The target is a NIPSNAP domain-containing protein from Hyphomicrobiales.

Target sequence: MYMRVTTFKVDPARLPELAQRVQDMKRLANVIPGLVSSHVAWRSDGHGTVVGIYESQERATAAVKRIQAMWGVMASLVTEAPRVDAYDVVAPMLAKD

Starting minibinder: SSSEVLERKAARLLLLVAEVFFDFEDDDDPDPEAAAERAFERAERDAREIGFDSDEVLEAVRDLLEEFLSSDSEEPDADFLSKAREVSQFLKAQ

Co-folded model of the target and the binder:
């Protein structure tokens, strides 16, 4: 498991547009090879985070161009360059079924 | 308002270009130049279908797709985002 955490900032007045673009991009996220889970969350002050968990670092590296293209769709909304932190050890906290 | 309509139209076009890029990444054609040409042709066709048919807009679409194809950044790149923002602003002025 490999985790990418991306933080971003949007003008709070444009949060409804952010919500719509997130909705519009769901299909793209669902076809990224090796993406296990992806969540986007944001606050009313415009700060947000995307957490992506991949099967492996190899899968995450192969997804970089697709992720960049999705940030291109977001480019008019973000007020600064998103910042990525990556983690090569992921420990699940919840019990399995 | 016409500004909101143009913003939504530009966002829709950016999404369509990203979709073309996703399909290009899945293309197994052993001739990457032929695959890229098909991707450009599809992006132009899709742009026309949603109402972008001027030569200037179609050139901007091609430029954006080329930027997607040529990027090798491991993280969102400020220069790439600046280019995508410029294209979005151009589309909103059409």

All structures and binding outcomes here are computed predictions, with no experiment behind them.

Trial 1 changes binder glutamate 7 to aspartate, leucine 14 to asparagine and glutamate 19 to arginine. Should these mutations be made, recognition of the target is predicted to deteriorate. The shorter Asp7 keeps a salt bridge to target Arg14 but loses the one to Arg21 and a hydrogen bond to Ser76. Asn14 puts a polar group against target Val73, and Arg19 replaces a salt bridge to target Arg27 with like charges. Any of these could contribute, and the starting design remains the current lead.

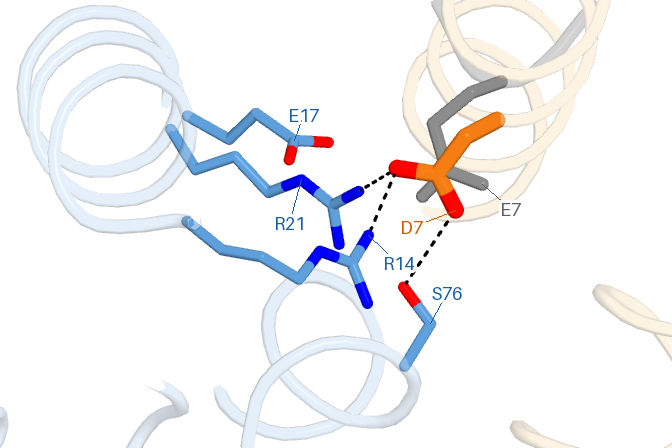
Binder glutamate 7 to aspartate near target Arg14, Glu17, Arg21 and Ser76, with the old side chain gray, the new one orange and target residues blue. Each close-up shows one of several predicted models, with close polar atoms joined by dashes; the text counts only contacts that most of the models share.

Trial 2 changes proline 76 to aspartate in a binder loop. This variant is thought to be about as able to bind the target as the current lead. Pro76 rests on target Trp71, Pro82 and Val84, whereas Asp76 only grazes Gln68. The proline's packing thus appears dispensable, but the mutation offers no gain and is not kept.

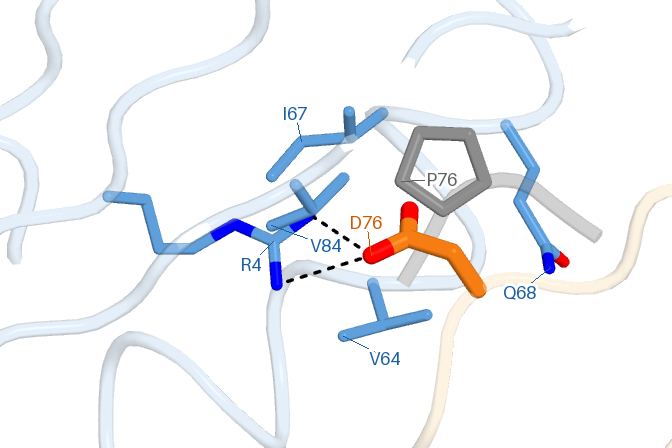
Binder proline 76 to aspartate near target Arg4, Gln68 and Val84, with the old binder laid onto the new pose.

Trial 3 changes serine 88 to histidine in the binder's fourth helix. If this mutation is made, binding to the target is likely to be better. The serine hardly reaches target Ser76, while the larger histidine ring lies against it. The added surface may explain the gain, even though binder Ala18 loses contact with target Ala69 and binder Leu81 with target Pro82. This variant becomes the current lead.

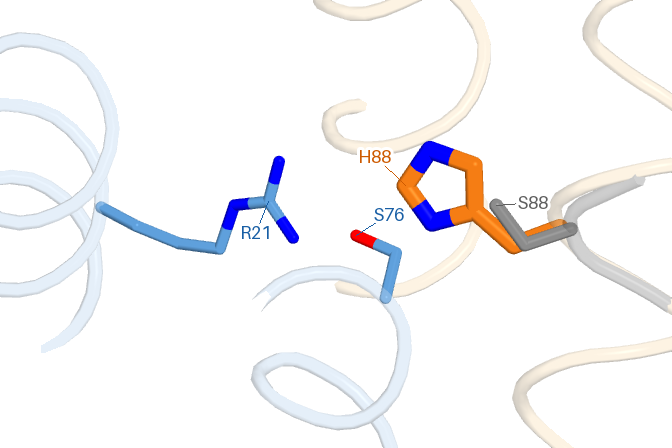
Binder serine 88 to histidine, with target Arg21 and Ser76.

Trial 4 changes leucine 81 to tryptophan in the same helix. Predicted binding under this mutation is severely impaired. Leu81 sits against target Trp71 and Ala81. The tryptophan spreads over target Ala75, Val78, Glu80, Ala81 and Pro82 but leaves Trp71. Wider contact does not help, perhaps because the bulky ring cannot settle where leucine does. Leu81 stays.

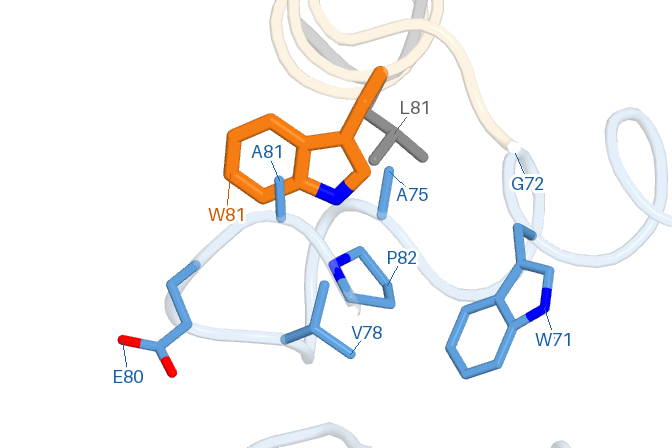
Binder leucine 81 to tryptophan among target Trp71, Ala75, Val78, Glu80, Ala81 and Pro82.

Trial 5 changes arginine 85 to phenylalanine, one turn further along. Should this mutation be made, recognition of the target is expected to continue essentially unaltered. Arg85 lies against target Ala75 and hydrogen-bonds to its backbone. Phenylalanine cannot form that bond but covers both Ala75 and Ser76, which may be an even trade. The current lead keeps its arginine.

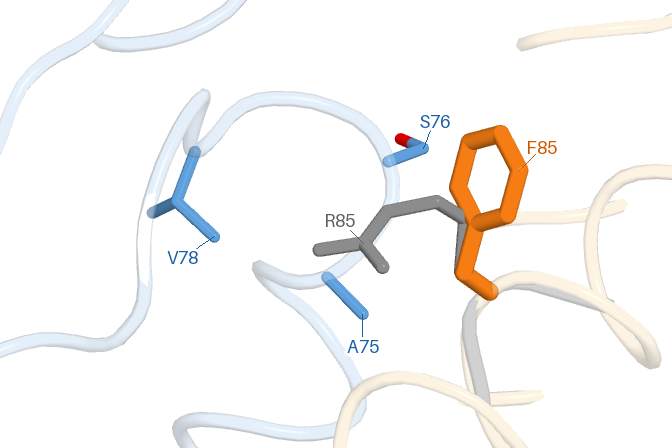
Binder arginine 85 to phenylalanine, with target Ala75, Ser76 and Val78.

Trial 6 changes glutamate 74 to lysine in the loop before the fourth helix. This variant is thought to leave the binder far less able to bind the target, and it has no reliable docked arrangement. Glu74 only brushes target Val64, so direct contact explains little. Its negative charge may suit the nearby target Arg4, an attraction that lysine would reverse. The mutation is dropped.

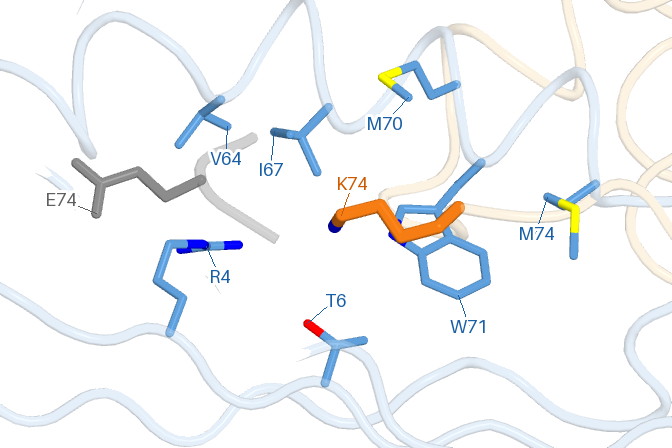
Binder glutamate 74 to lysine near target Arg4, Val64 and Trp71, with the variant laid onto the earlier pose.

Trial 7 changes phenylalanine 22 to glutamate in the binder's first helix. If this mutation is made, binding is likely to be much poorer, and the binder can no longer be placed with confidence. Phe22 nestles among target Leu28, Val31, Ile32, Arg66 and Met70. Despite the arginine, this patch is mostly hydrophobic, and a carboxylate would probably give up water there with little in return. Phe22 is retained.

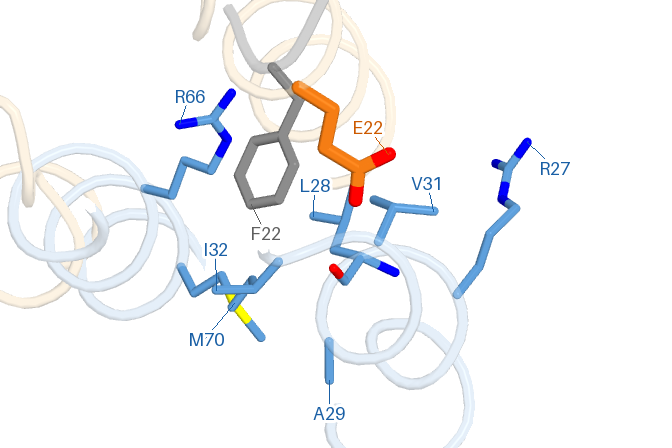
Binder phenylalanine 22 to glutamate among target Leu28, Val31, Ile32, Arg66 and Met70, with the variant laid onto the earlier pose.

Trial 8 changes binder serine 3 to glutamate, aspartate 26 to serine and proline 76 to glutamate. Predicted binding under these mutations is greatly impaired, with no dependable model of the complex. In the current lead, Ser3 has no lasting contact, Asp26 forms a salt bridge with target Arg66, and Pro76 touches target Pro82. Since position 76 tolerates an acid in trial 2, the lost salt bridge is a reasonable suspect, though it is not tested alone. None of the mutations is kept.

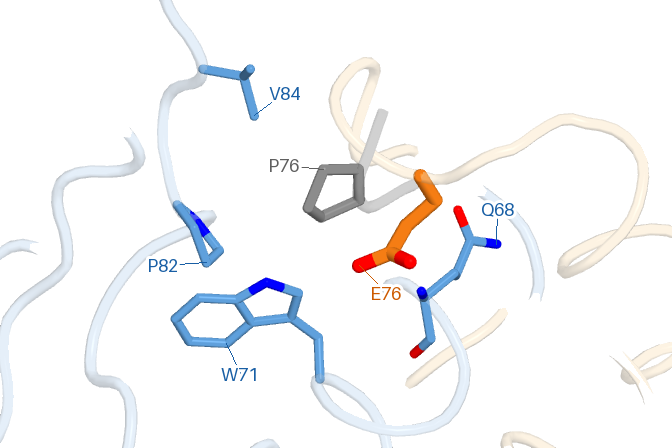
Binder proline 76 to glutamate near target Gln68, Trp71, Pro82 and Val84, with the variant laid onto the earlier pose.

Trial 9 changes binder glutamate 74 to phenylalanine. Should this mutation be made, predicted recognition will deteriorate sharply, again leaving the binder's position uncertain. The glutamate's light touch on target Val64 seems too little to account for this. An aromatic ring fares badly here just as lysine does, suggesting that the acid itself matters, either near target Arg4 or for the shape of the loop. Glu74 stays.

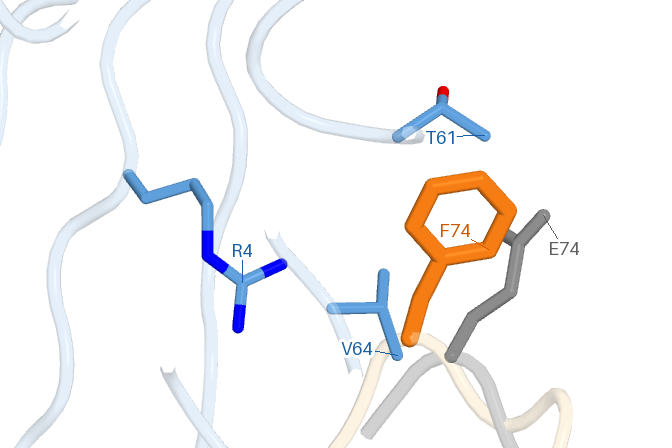
Binder glutamate 74 to phenylalanine, with target Arg4, Thr61 and Val64.

Trial 10 changes binder leucine 15 to alanine, leucine 69 to lysine and histidine 88 to threonine. This variant is thought to be far less able to bind the target. Leu15 covers target Asp24 and Leu28, while the small Ala15 touches only Val73. Lys69 makes a backbone hydrogen bond to target Lys65, which Leu69 scarcely meets, and Thr88 still contacts target Ser76. Lost packing at position 15 is a plausible cause, but the effects cannot be separated. The current lead stands.

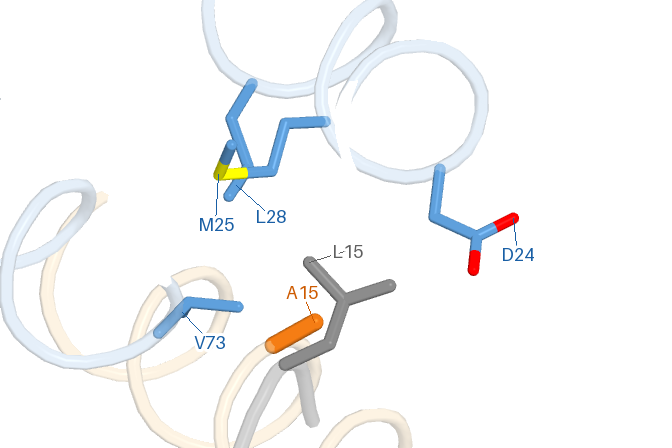
Binder leucine 15 to alanine, with target Asp24, Met25, Leu28 and Val73.

Trial 11 changes binder leucine 81 to asparagine. If this mutation is made, binding is likely to be much poorer. The polar asparagine loses leucine's hold on target Trp71 and Ala81 and finds no steady partner. Farther off, the salt bridge from binder Glu19 to target Arg27 also disappears. Together with the tryptophan result, this suggests the site prefers a medium-sized hydrophobic side chain, and Leu81 remains.

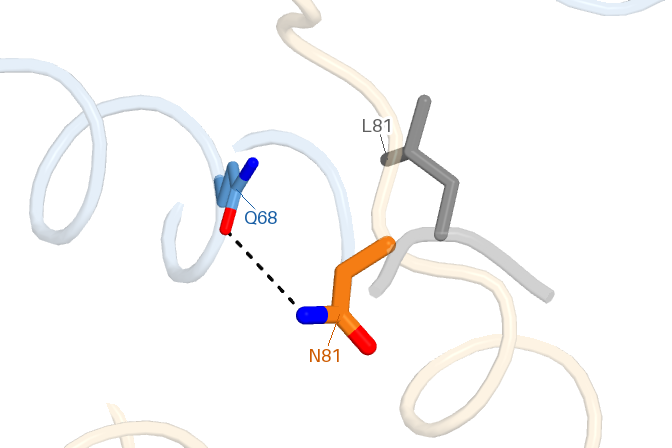
Binder leucine 81 to asparagine near target Gln68, with the old binder laid onto the new pose.

Trial 12 changes leucine 69 to isoleucine in the binder's third helix. Binding under this mutation is predicted to be improved. Where Leu69 makes only glancing contact with target Lys65, Ile69 forms a backbone hydrogen bond to it. That bond also appears in the starting design and with Lys69, so it does not fully explain the gain. The branched side chain may subtly adjust the helix. This variant becomes the current lead.

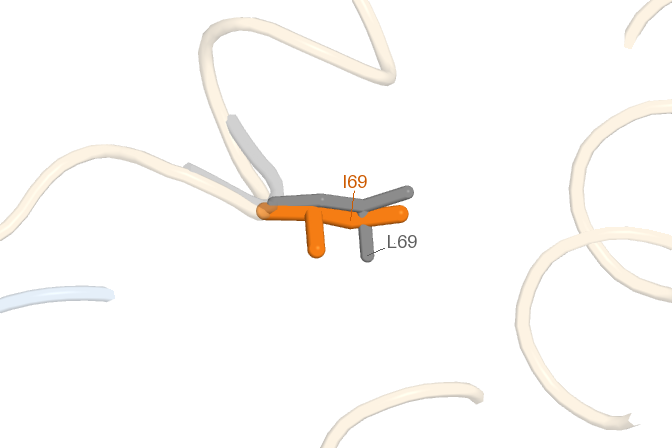
Binder leucine 69 to isoleucine, with no target residue close enough to be drawn.

Trial 13 changes binder phenylalanine 21 to lysine, glutamate 25 to arginine and phenylalanine 80 to isoleucine. Should these mutations be made, recognition is expected to deteriorate steeply, with no trustworthy placement on the target. In the current lead, Phe21 lies across target Lys65, Arg66 and Ala69, Glu25 forms a salt bridge with Arg66, and Phe80 rests on target Gln68 and Gly72. New positive charges facing Lys65 and Arg66 would probably be repelled, though no mutation is isolated. All are discarded.

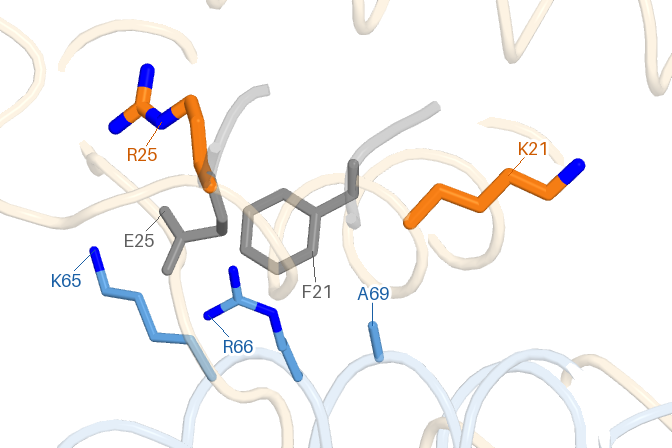
Binder phenylalanine 21 to lysine and glutamate 25 to arginine near target Lys65, Arg66 and Ala69, with the variant laid onto the earlier pose.

Trial 14 changes valine 20 to leucine in the first helix. This variant is thought to leave the binder much less able to bind the target. Neither side chain has a steady target contact. Binder Leu14 loses target Val73 while binder Ala18 regains target Ala69, which hardly explains so large a drop. The larger residue may disturb the binder's own packing. Val20 is kept.

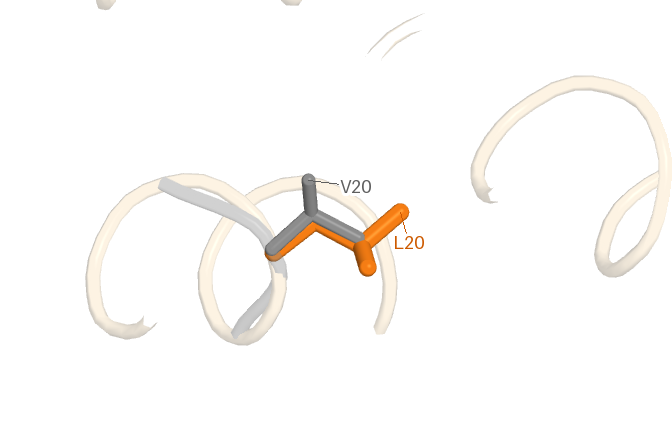
Binder valine 20 to leucine, with no target residue near enough to show.

Trial 15 changes glutamate 75 to aspartate in the binder's loop. If this mutation is made, binding is likely to be far poorer. Glu75 reaches target Val84, but the shorter aspartate holds no contact. The binder shifts on the target, losing its Glu25 salt bridge to target Arg66 and the packing of its Phe21 on target Ala69. As the charge is unchanged, side-chain length seems to matter here. Glu75 remains.

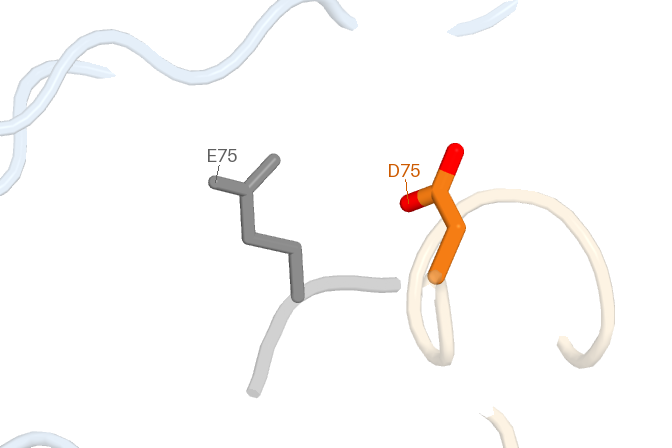
Binder glutamate 75 to aspartate, with the old binder laid onto the new pose and no target residue in range.

Trial 16 changes aspartate 77 to leucine in the same loop. Predicted binding under this mutation is heavily impaired. Asp77 only skims target Gln68, whereas leucine settles against target Trp71 and Pro82. Across the interface, however, binder Leu14, Leu15 and Phe22 lose target Val73, Asp24 and Ile32, respectively. The local gain may come at the expense of how the first helix sits. The mutation is not adopted.

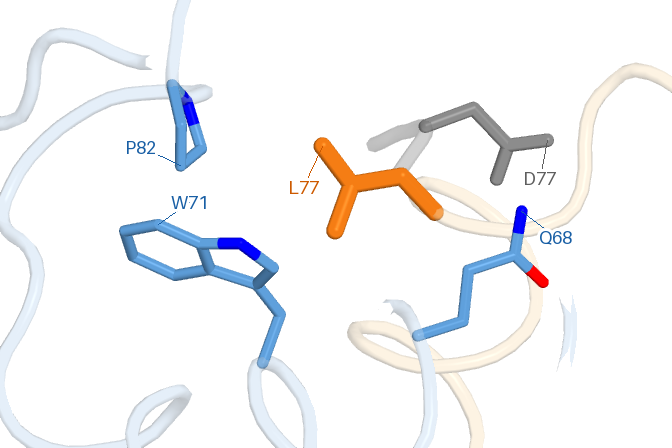
Binder aspartate 77 to leucine, with target Gln68, Trp71 and Pro82.

Trial 17 changes binder isoleucine 69 to leucine, glutamate 74 to isoleucine and aspartate 77 to proline. Should these mutations be made, predicted recognition will deteriorate greatly, and no convincing complex emerges. In the current lead, Ile69 has its backbone bond to target Lys65, Glu74 brushes target Arg4 and Val64, and Asp77 brushes target Gln68. The variant undoes an earlier gain and removes acids that already appear sensitive to replacement, so each mutation may contribute. The current lead is unchanged.

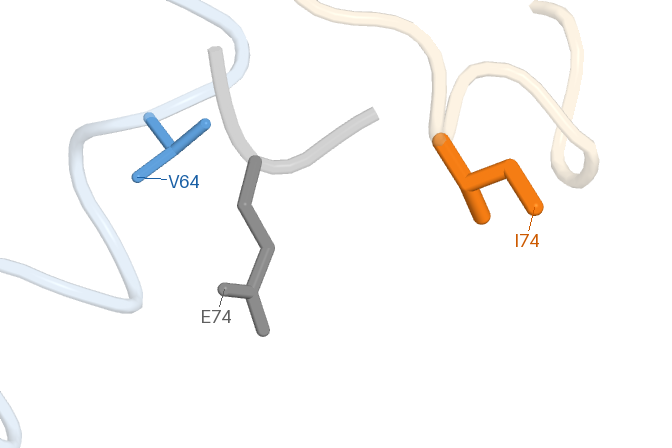
Binder glutamate 74 to isoleucine near target Val64, with the variant laid onto the earlier pose.

Trial 18 changes binder phenylalanine 21 to valine, aspartate 53 to glutamate and phenylalanine 80 to leucine. This variant is thought to be better able to bind the target. Val21 keeps target Lys65 and Ala69 but releases Arg66, Leu80 keeps target Gln68 but releases Gly72, and position 53 has no steady contact either way. Binder Leu15, Ala18 and Glu25 gain contacts with target Val73, Ala69 and Lys65, respectively, although some loop contacts are lost. Smaller side chains may let the helices sit more snugly, but no single mutation can be credited. All are carried into the current lead.

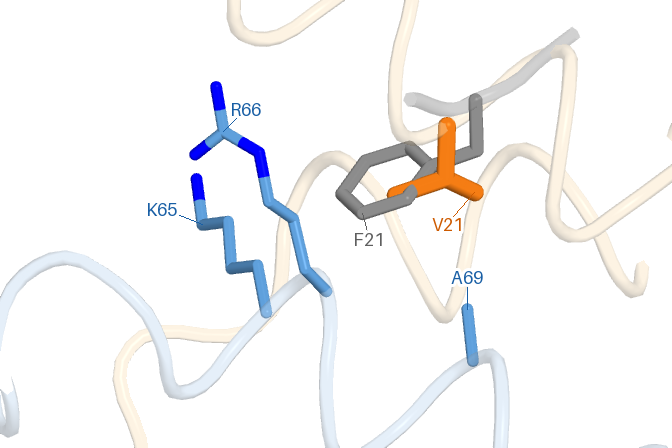
Binder phenylalanine 21 to valine, with target Lys65, Arg66 and Ala69.

Trial 19 changes phenylalanine 68 to tryptophan in the third helix. If this mutation is made, binding is likely to be much poorer, with the binder's placement no longer reliable. Phe68 lies against target Gln68 and Ala69, and the larger indole may not fit between the closely apposed helices. Phe68 is retained.

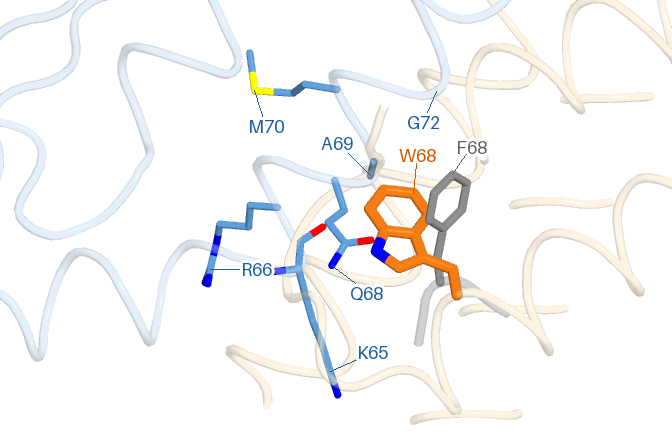
Binder phenylalanine 68 to tryptophan near target Lys65, Gln68, Ala69 and Gly72, with the variant laid onto the earlier pose.

The best design overall comes from trial 18 and differs from the start by Val21, Glu53, Ile69, Leu80 and His88. Its interface is modelled with confidence, and it is predicted to bind far better than the starting design.

Final minibinder: SSSEVLERKAARLLLLVAEVVFDFEDDDDPDPEAAAERAFERAERDAREIGFESDEVLEAVRDLLEEFISSDSEEPDADLLSKAREVHQFLKAQ

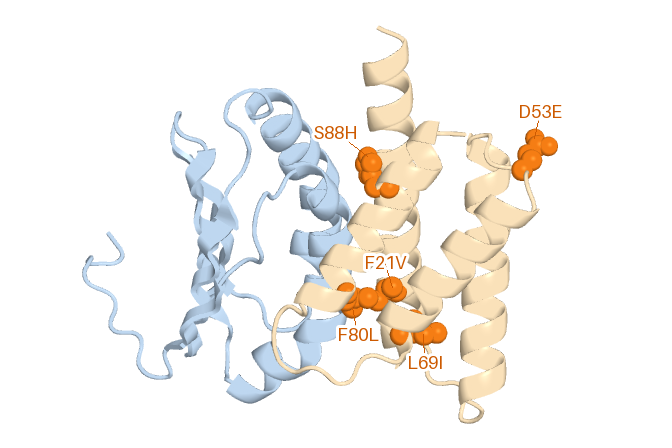
The final complex, with the target pale blue, the binder pale orange and side chains that differ from the start as orange spheres.

The predictions favor a binder with a well-fitted hydrophobic center. Binder position 22 suits an aromatic ring against target Leu28, Val31, Ile32 and Met70, and position 81 a leucine against target Trp71 and its neighbors. Along the target helix from Lys65 to Ser76, the binder does best with phenylalanine at 68, isoleucine at 69 and histidine at 88. Leucines at 14 and 15 and the smaller Val21 and Leu80 are also favored, though these are tested only in combinations.

Around that center, the models favor acids facing the target's arginines: binder Glu7 with Arg14 and Arg21, Glu19 with Arg27, Glu25 and Asp26 with Arg66, and Glu75 with Arg4. Binder Glu74 and Asp77 are worth keeping despite their sparse contacts, whereas positions 76 and 85 each tolerate a very different residue. The predictions argue against positive charges facing the target's basic residues, polar groups at binder positions 22 and 81, a shorter acid at 75, and added bulk at 20, 68 or 81.